# Side-chain replacements in a minibinder against an Ignavibacteria CoA-binding protein

The target was a CoA-binding protein from Ignavibacteria, or possibly one domain of it.

Target sequence: MISKQLVEEFVNQKRIAVVGVSSNPRKFGTSCYTHLKERNYEVIPVNPHVAEIGGEKCYPDLLSIPNKPDAALIIVPKVETEKVVKQAHKAGINLLWIQQTSETKGALDFCKANKIKVISGECIMMFTEPVKSLHRFHRFINKIVHRLPA

Starting binder sequence: SLRKKILKILKKLYIKLMKKEFKNKVKYEYKKSGMSYKEVFKKYFTQFEKDVKNVENYFDFLKSQ

The two are predicted to dock like this:
């Protein structure tokens, strides 16, 4: 069950780090990065294997960002999520969005234990336009995806 | 796999619904504006193409998990 208040808090932040952005325009992390930049967010790309995204500096981790972002969007393979959440905590970033299907029990338990505000099981694009008109169908997809075998 | 087959079907349906919503948006904006239908179509089509690409990337992400 999503927290509408917490979603609203996240989407109203100005400086958002996006972990899992690459130079590949076919990757969803890159889609989310571009999507947020077009909507006037200050978006800080993070990927340990990439030095630049679209001519802007890409940071290797959340700890290397010189001015702490307000929040972080985490779009990484499941096996990486807990490491990134621990980095966020160490960096003092206490508002996280773990993109739908990237969440793990370990990452969520860490957030709870450390009072980190976390959104999970939801796709950021449902809440930042233009997919508002398709909300019911997207929620149906979310339910099906959660029941599918890996 | 069954997961990949179902995700492929859901992606096609999602995009089909997006096309329907785009057509409805263009019709609504055309009736509301003094612009030609072609001008309204062009105004909204570029964003529609970006949205479709983003949905394709979303489903690829779901498949990779």
């Amino acid at each position: 069950m999503i927290s509408k208040q917490l979603v609203e808090e996240f989407v109203n932040q100005k400086r958002i780090a996006v972990v899992g952005v690459s130079s590949n325009p076919r990757k969803f992390g890159t889609s989310c990065y571009t999507h947020l930049k077009e909507r006037n967010y200050e978006v800080i790309p993070v990927n340990p294997h990439v030095a630049e995204i679209g001519g802007e500096k890409c940071y290797p981790d959340l700890l290397s960002i010189p001015n702490k972002p307000d929040a972080a969007l985490i779009i990484v393979p499941k096996v990486e999520t807990e490491k990134v959440v621990k980095q966020a905590h160490k960096a003092g970033i206490n508002l996280l969005w773990i993109q739908q299907t990237s969440e793990t029990k370990g990452a969520l338990d860490f957030c709870k234990a450390n009072k980190i505000k976390v959104i999970s099981g939801e796709c950021i694009m449902m809440f930042t336009e233009p997919v508002k008109s398709l909300h019911r169908f997207h929620r149906f997809i979310n339910k099906i995806v959660h029941r599918l075998p890996a | 796999s069954l997961r990949k087959k179902i995700l492929k079907i859901l992606k096609k349906l999602y995009i089909k619904l997006m096309k329907k919503e785009f057509k409805n948006k263009v019709k609504y904006e055309y009736k509301k504006s003094g612009m030609s239908y072609k001008e309204v179509f062009k105004k909204y089509f570029t964003q529609f193409e970006k949205d479709v690409k983003n949905v394709e990337n979303y489903f690829d992400f779901l498949k990779s998990q």

Every structure and binding outcome described here was predicted by computation rather than measured.

## Round 1: Leu62Met

Leu62Met, in the binder's second helix, outperformed the starting design in silico and became the running best. Like leucine, methionine lay against the target's Thr101 and Val145. Its flexibility may have let neighbors settle differently: binder Phe61 reached target Val76, and binder Gln65 exchanged a hydrogen bond to Thr101 for one to the backbone of target Lys78.

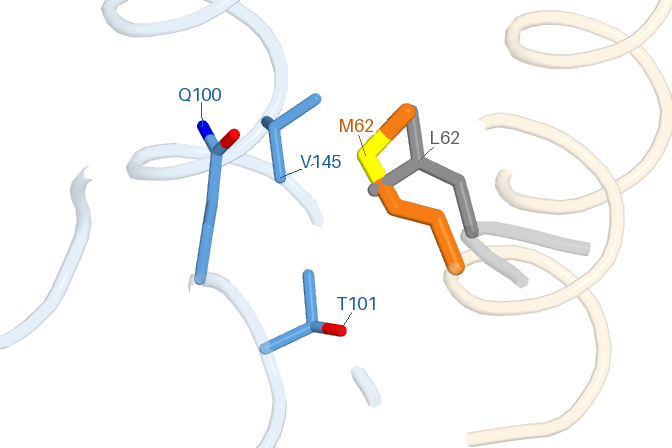
Leu62Met with target Gln100, Thr101 and Val145, showing the old side chain in gray, the new one in orange and target residues in blue. Here and below, any dashes link polar atoms that lie close in one sampled model; the text counts only contacts that most of the models share.

## Round 2: Phe61Tyr

Phe61Tyr, in the second helix, was far less likely to bind than the running best, by the model, and was dropped. Phenylalanine had sat among the target's Phe28, Ile75, Val76 and Gln99. The variant could not be placed reliably, so no contacts explained why an added hydroxyl fared poorly in this design.

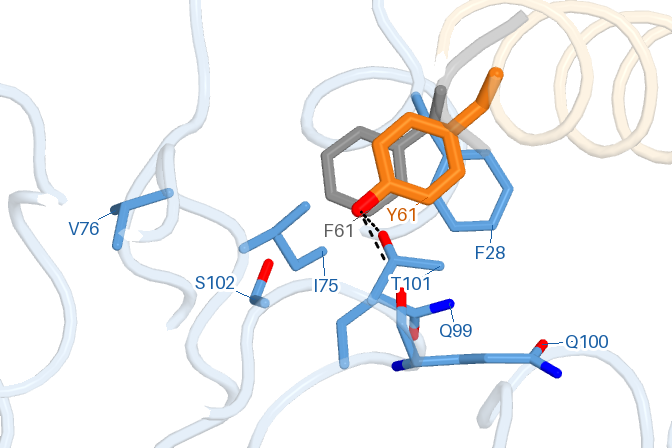
Phe61Tyr with target Phe28, Ile75, Val76 and Gln99 to Ser102.

## Round 3: Arg3Gln

Arg3Gln, in the first helix, performed about the same as the running best in silico and was not adopted. Both side chains touched target Leu148, suggesting that the contact did not need arginine's charge.

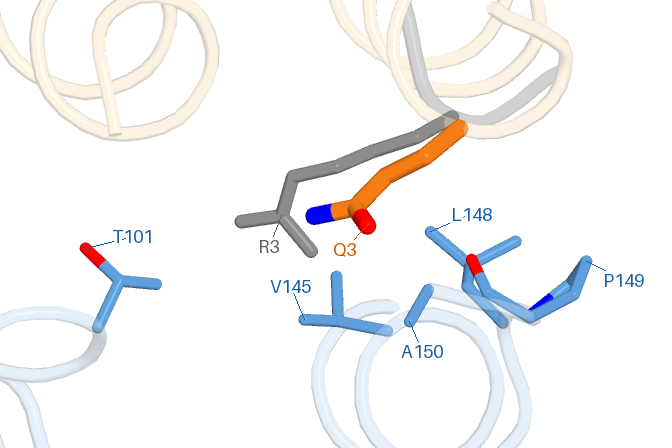
Arg3Gln with target Val145, Leu148, Pro149 and Ala150.

## Round 4: Gln65Ile

Gln65Ile, at the binder's C-terminus, was expected to hurt binding greatly and was discarded. Glutamine had touched target Pro77 and formed hydrogen bonds with Ser102 and the backbones of Lys78 and Thr101. Isoleucine lacks a polar side chain, which may explain why no dependable binding position emerged.

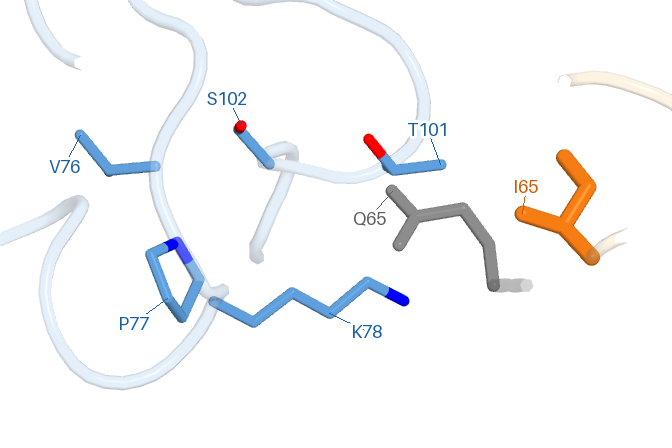
Gln65Ile with target Pro77, Lys78, Thr101 and Ser102.

## Round 5: Phe61Trp

Phe61Trp underperformed the running best in silico and was not kept. Tryptophan retained phenylalanine's contacts and added hydrogen bonds to target Thr101 and the Gln100 backbone. However, binder Gln65 lost its bonds to the backbones of target Lys78 and Thr101, and binder Tyr58 lay less closely against target Gln100. The larger ring may have gained its contacts at its neighbors' expense.

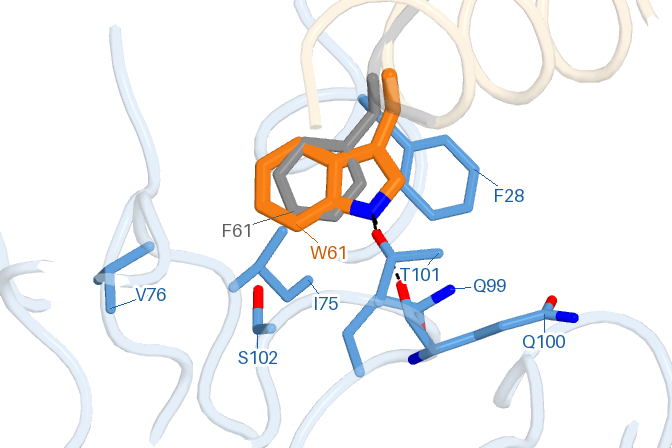
Phe61Trp with target Phe28, Ile75, Val76, Gln100 and Thr101.

## Round 6: Asn57Trp

By the model, Asn57Trp in the second helix made binding far less likely, and it was rejected. Asparagine had rested along the target's Arg26, Lys27 and Phe28, hydrogen-bonding to Ser31 and the Pro25 backbone. The variant's placement was uncertain, but tryptophan was plausibly too bulky for a site suited to a small polar group.

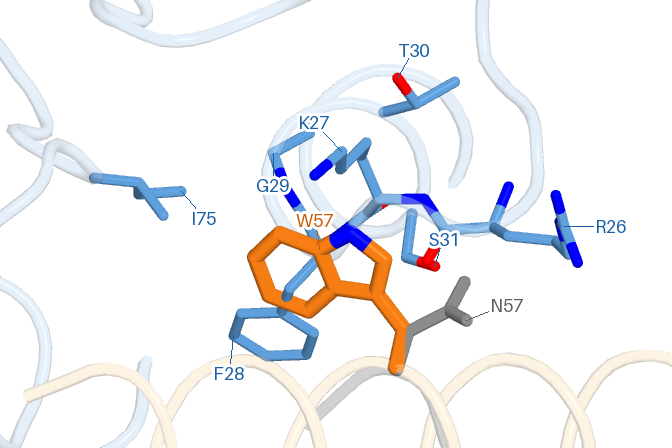
Asn57Trp, laid onto the earlier design's pose, with target Arg26 to Ser31.

## Round 7: Leu10Glu

Leu10Glu, in the first helix, underperformed by a wide margin in silico and was dropped. Leucine had made a nonpolar contact with target Ile144, whereas the variant yielded no trustworthy complex. A carboxylate facing this hydrophobic surface would probably shed water without finding a partner.

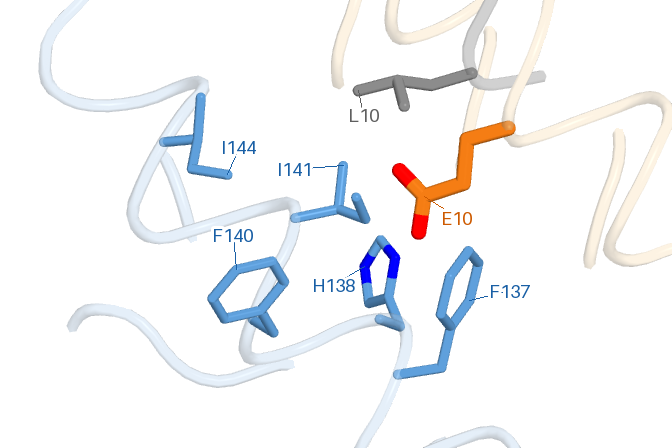
Leu10Glu with target Phe137, Phe140, Ile141 and Ile144.

## Round 8: Lys53Trp

Lys53Trp, in the second helix, was expected to hurt binding and was not retained. Lysine had only grazed target Pro25, while tryptophan lay against Pro25 and Arg26 and hydrogen-bonded to the Pro25 backbone. Binder Glu56 also gained a salt bridge to Arg26, although binder Gln65 lost its bond to target Lys78. These mostly added contacts did not readily explain the result.

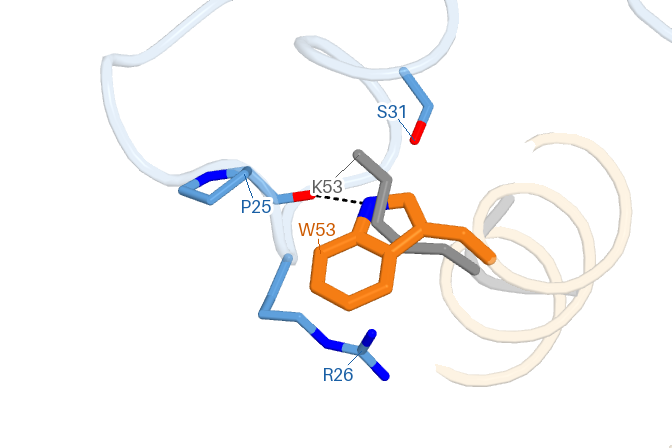
Lys53Trp with target Pro25, Arg26 and Ser31.

## Round 9: Tyr58His

Tyr58His, in the second helix, was less likely to bind, by the model, so tyrosine stayed. It had contacted the target's Phe28, Gln100, Cys123 and His138, with a hydrogen bond to Gln100. Histidine kept only Phe28 and Cys123, and binder Phe61 lost touch with target Gln99. The smaller ring was probably too short to span the site.

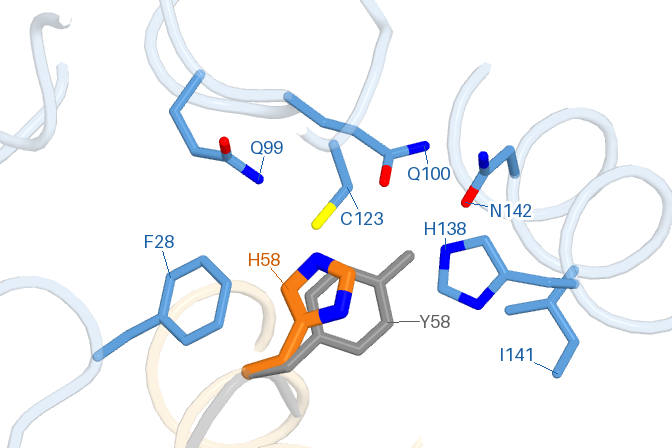
Tyr58His with target Phe28, Gln100, Cys123 and His138.

## Round 10: Tyr58Trp

Tyr58Trp also underperformed the running best in silico and was set aside. Tryptophan preserved tyrosine's contacts, including a hydrogen bond to target Gln100, and reached Ile141 as well. As with histidine, binder Phe61 parted from target Gln99. The pair of results suggested that the site needed tyrosine's particular shape, including its fit beside binder residue 61.

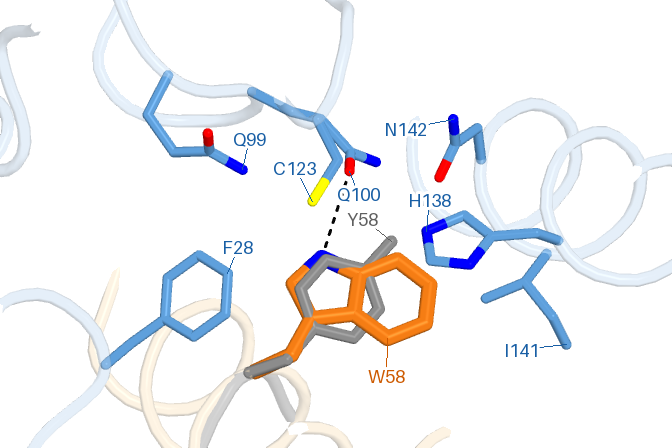
Tyr58Trp with target Phe28, Gln100, Cys123, His138 and Ile141.

## Round 11: Asn54Tyr

Asn54Tyr, in the second helix, was expected to help binding, and Leu62Met + Asn54Tyr became the running best. Asparagine had hydrogen-bonded to target Ser31 and touched Met125. Tyrosine instead lay among the target's Phe28, Met125, Leu134, Phe137 and His138, with a hydrogen bond to His138. A ring with a polar tip seemed well matched to this largely hydrophobic site.

The first helix's contacts changed too. Binder Leu2, Arg3 and Ile6 met target Pro149, while binder Tyr14 left target His138 and Ile141, and binder Leu17 left target Phe137.

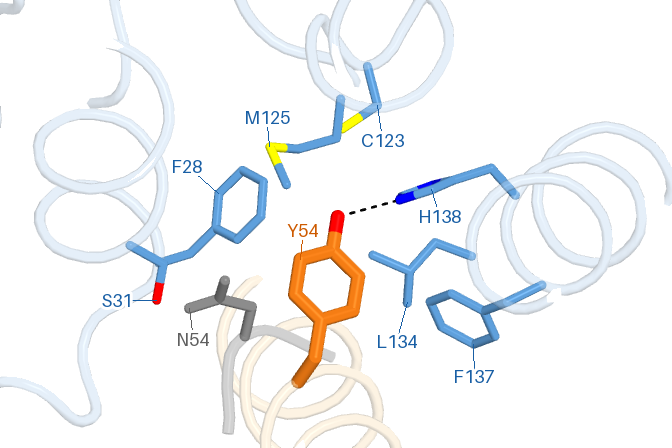
Asn54Tyr with target Phe28, Ser31, Met125, Leu134, Phe137 and His138.

## Round 12: Tyr54Phe

Tyr54Phe underperformed the new running best in silico and was not adopted. Without the hydroxyl, the ring lost its bond to target His138 and moved from Leu134 and Phe137 toward Ser31, Cys32, His35 and Pro130. The binder shifted, and its first helix released target Pro149. The hydroxyl thus appeared to hold the ring in place.

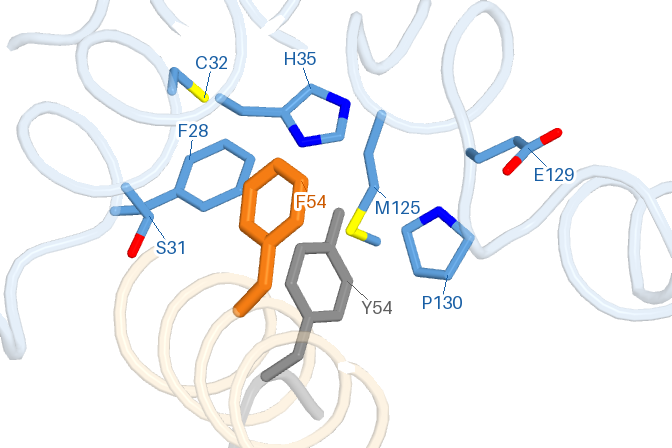
Tyr54Phe with target Phe28, Ser31, Cys32, His35, Met125 and Pro130.

## Round 13: Asn57Asp

The model rated Asn57Asp less likely to bind, and asparagine was retained. In the running best it touched only target Arg26. Aspartate formed a salt bridge there, hydrogen-bonded to Ser31 and reached Lys27 and Phe28. Yet the binder moved and again lost target Pro149, so the local gains may have favored a poorer overall position.

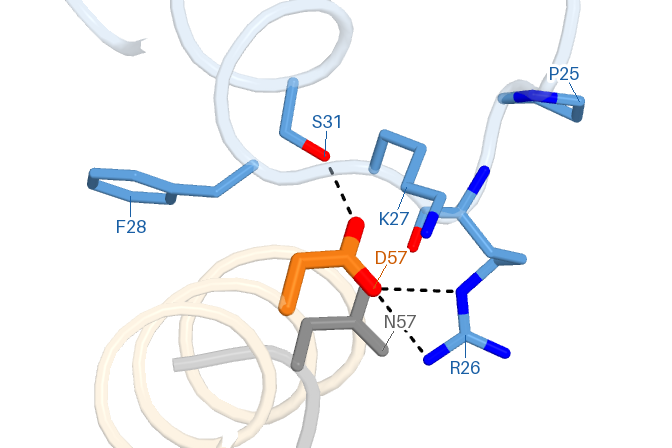
Asn57Asp with target Arg26, Lys27, Phe28 and Ser31.

## Round 14: Val55Ala

Val55Ala, in the second helix, was expected to hurt binding and was dropped. Valine had rested against target Phe137, whereas alanine merely brushed Met125. The binder changed position and gave up its contacts with target Pro149, suggesting that valine's nonpolar bulk had helped to seat it.

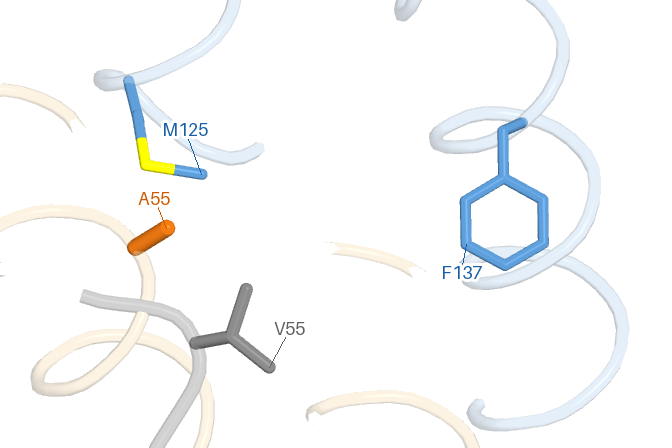
Val55Ala with target Met125 and Phe137.

## Round 15: Met62Glu

Met62Glu fell far short of the running best in silico and was rejected. Methionine had by then been lying against target Thr101 and Ile141. Glutamate hydrogen-bonded to Thr101 but touched Val145 in place of Ile141. Binder Tyr58 lost its hydrogen bond to target Gln99 and its contact with Cys123, and binder Phe61 also left Gln99. A charge in this partly hydrophobic site probably unsettled the neighboring rings.

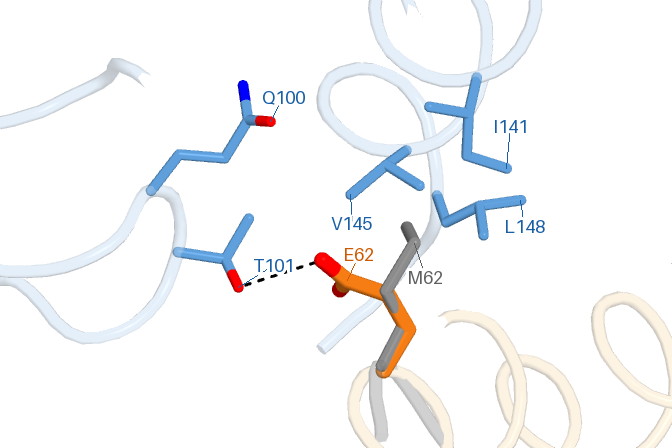
Met62Glu with target Thr101, Ile141 and Val145.

## Round 16: Glu56Leu

With Glu56Leu in the second helix, binding was less likely, by the model, and glutamate was kept. It had formed a salt bridge with target Arg26, while leucine found no lasting partner. The binder shifted and lost target Pro149, so the charge pair may have helped to orient it.

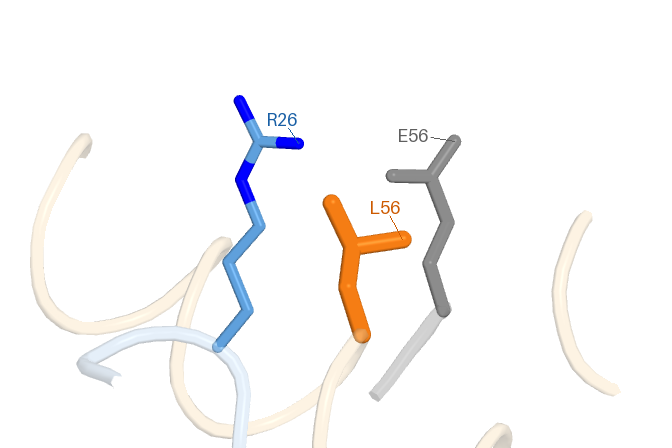
Glu56Leu with target Arg26.

## Round 17: Phe61Tyr

Phe61Tyr, now added to Leu62Met + Asn54Tyr, far outperformed the running best in silico and was adopted. The ring kept its contacts with target Phe28, Ile75 and Gln99 and gained hydrogen bonds to Thr101, Ser102 and the Gln100 backbone. Binder Gln65 gave up its own bond to Ser102. Farther away, binder Arg3 and Tyr14 bonded to the backbones of target Pro149 and Phe137, respectively, and binder Asp51 met target Leu134.

The same replacement had been strongly disfavored in round 2, and the two parent designs differed only by Asn54Tyr. Tyr54 may have seated the helix so that the hydroxyl of Tyr61 could find polar partners.

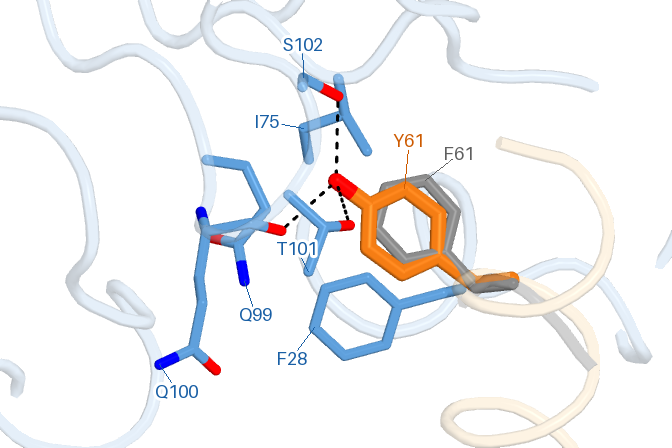
Phe61Tyr with target Phe28, Ile75 and Gln99 to Ser102.

## Leu62Met + Asn54Tyr + Phe61Tyr

The best design overall carried Leu62Met + Asn54Tyr + Phe61Tyr. By the model, it was far more likely to bind than the starting design, and its interface was predicted with confidence.

Final binder sequence: SLRKKILKILKKLYIKLMKKEFKNKVKYEYKKSGMSYKEVFKKYFTQFEKDVKYVENYFDYMKSQ

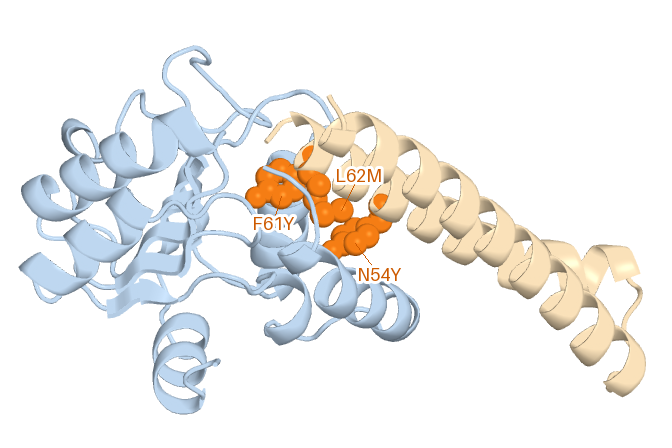
The whole final complex, with the target in pale blue, the binder in pale orange and side chains that differ from the start as orange spheres.

## What the predictions favored against this target

The predictions favored tyrosines at binder positions 54, 58 and 61, along one face of the second helix. All lay against target Phe28, and each found polar partners on the target: His138 for Tyr54, Gln99 and Gln100 for Tyr58, and the Gln100 to Ser102 loop for Tyr61. Tyrosine at 61 was favored only with Tyr54 present.

Around these rings, the model preferred nonpolar binder side chains facing the target's hydrophobic helix, with Val55 against Phe137 and Met62 against Ile141. It preferred polar ones beside the target's loops, with Glu56 and the small, neutral Asn57 near Arg26, and Gln65 at the Lys78 backbone. The first helix added contacts with target Phe137, Phe140 and Leu148 to Ala150, and binder position 3 tolerated glutamine in the design where it was tested.

The predictions argued against acidic residues at binder positions 10, 57 and 62, tryptophan at 53, 57, 58 and 61, and nonpolar replacements at 56 and 65. Smaller side chains at 55 and 58 and removal of the hydroxyl at 54 were also disfavored. Extra contacts at one position were often expected to hurt when they came with lost contacts nearby or a shift of the whole binder.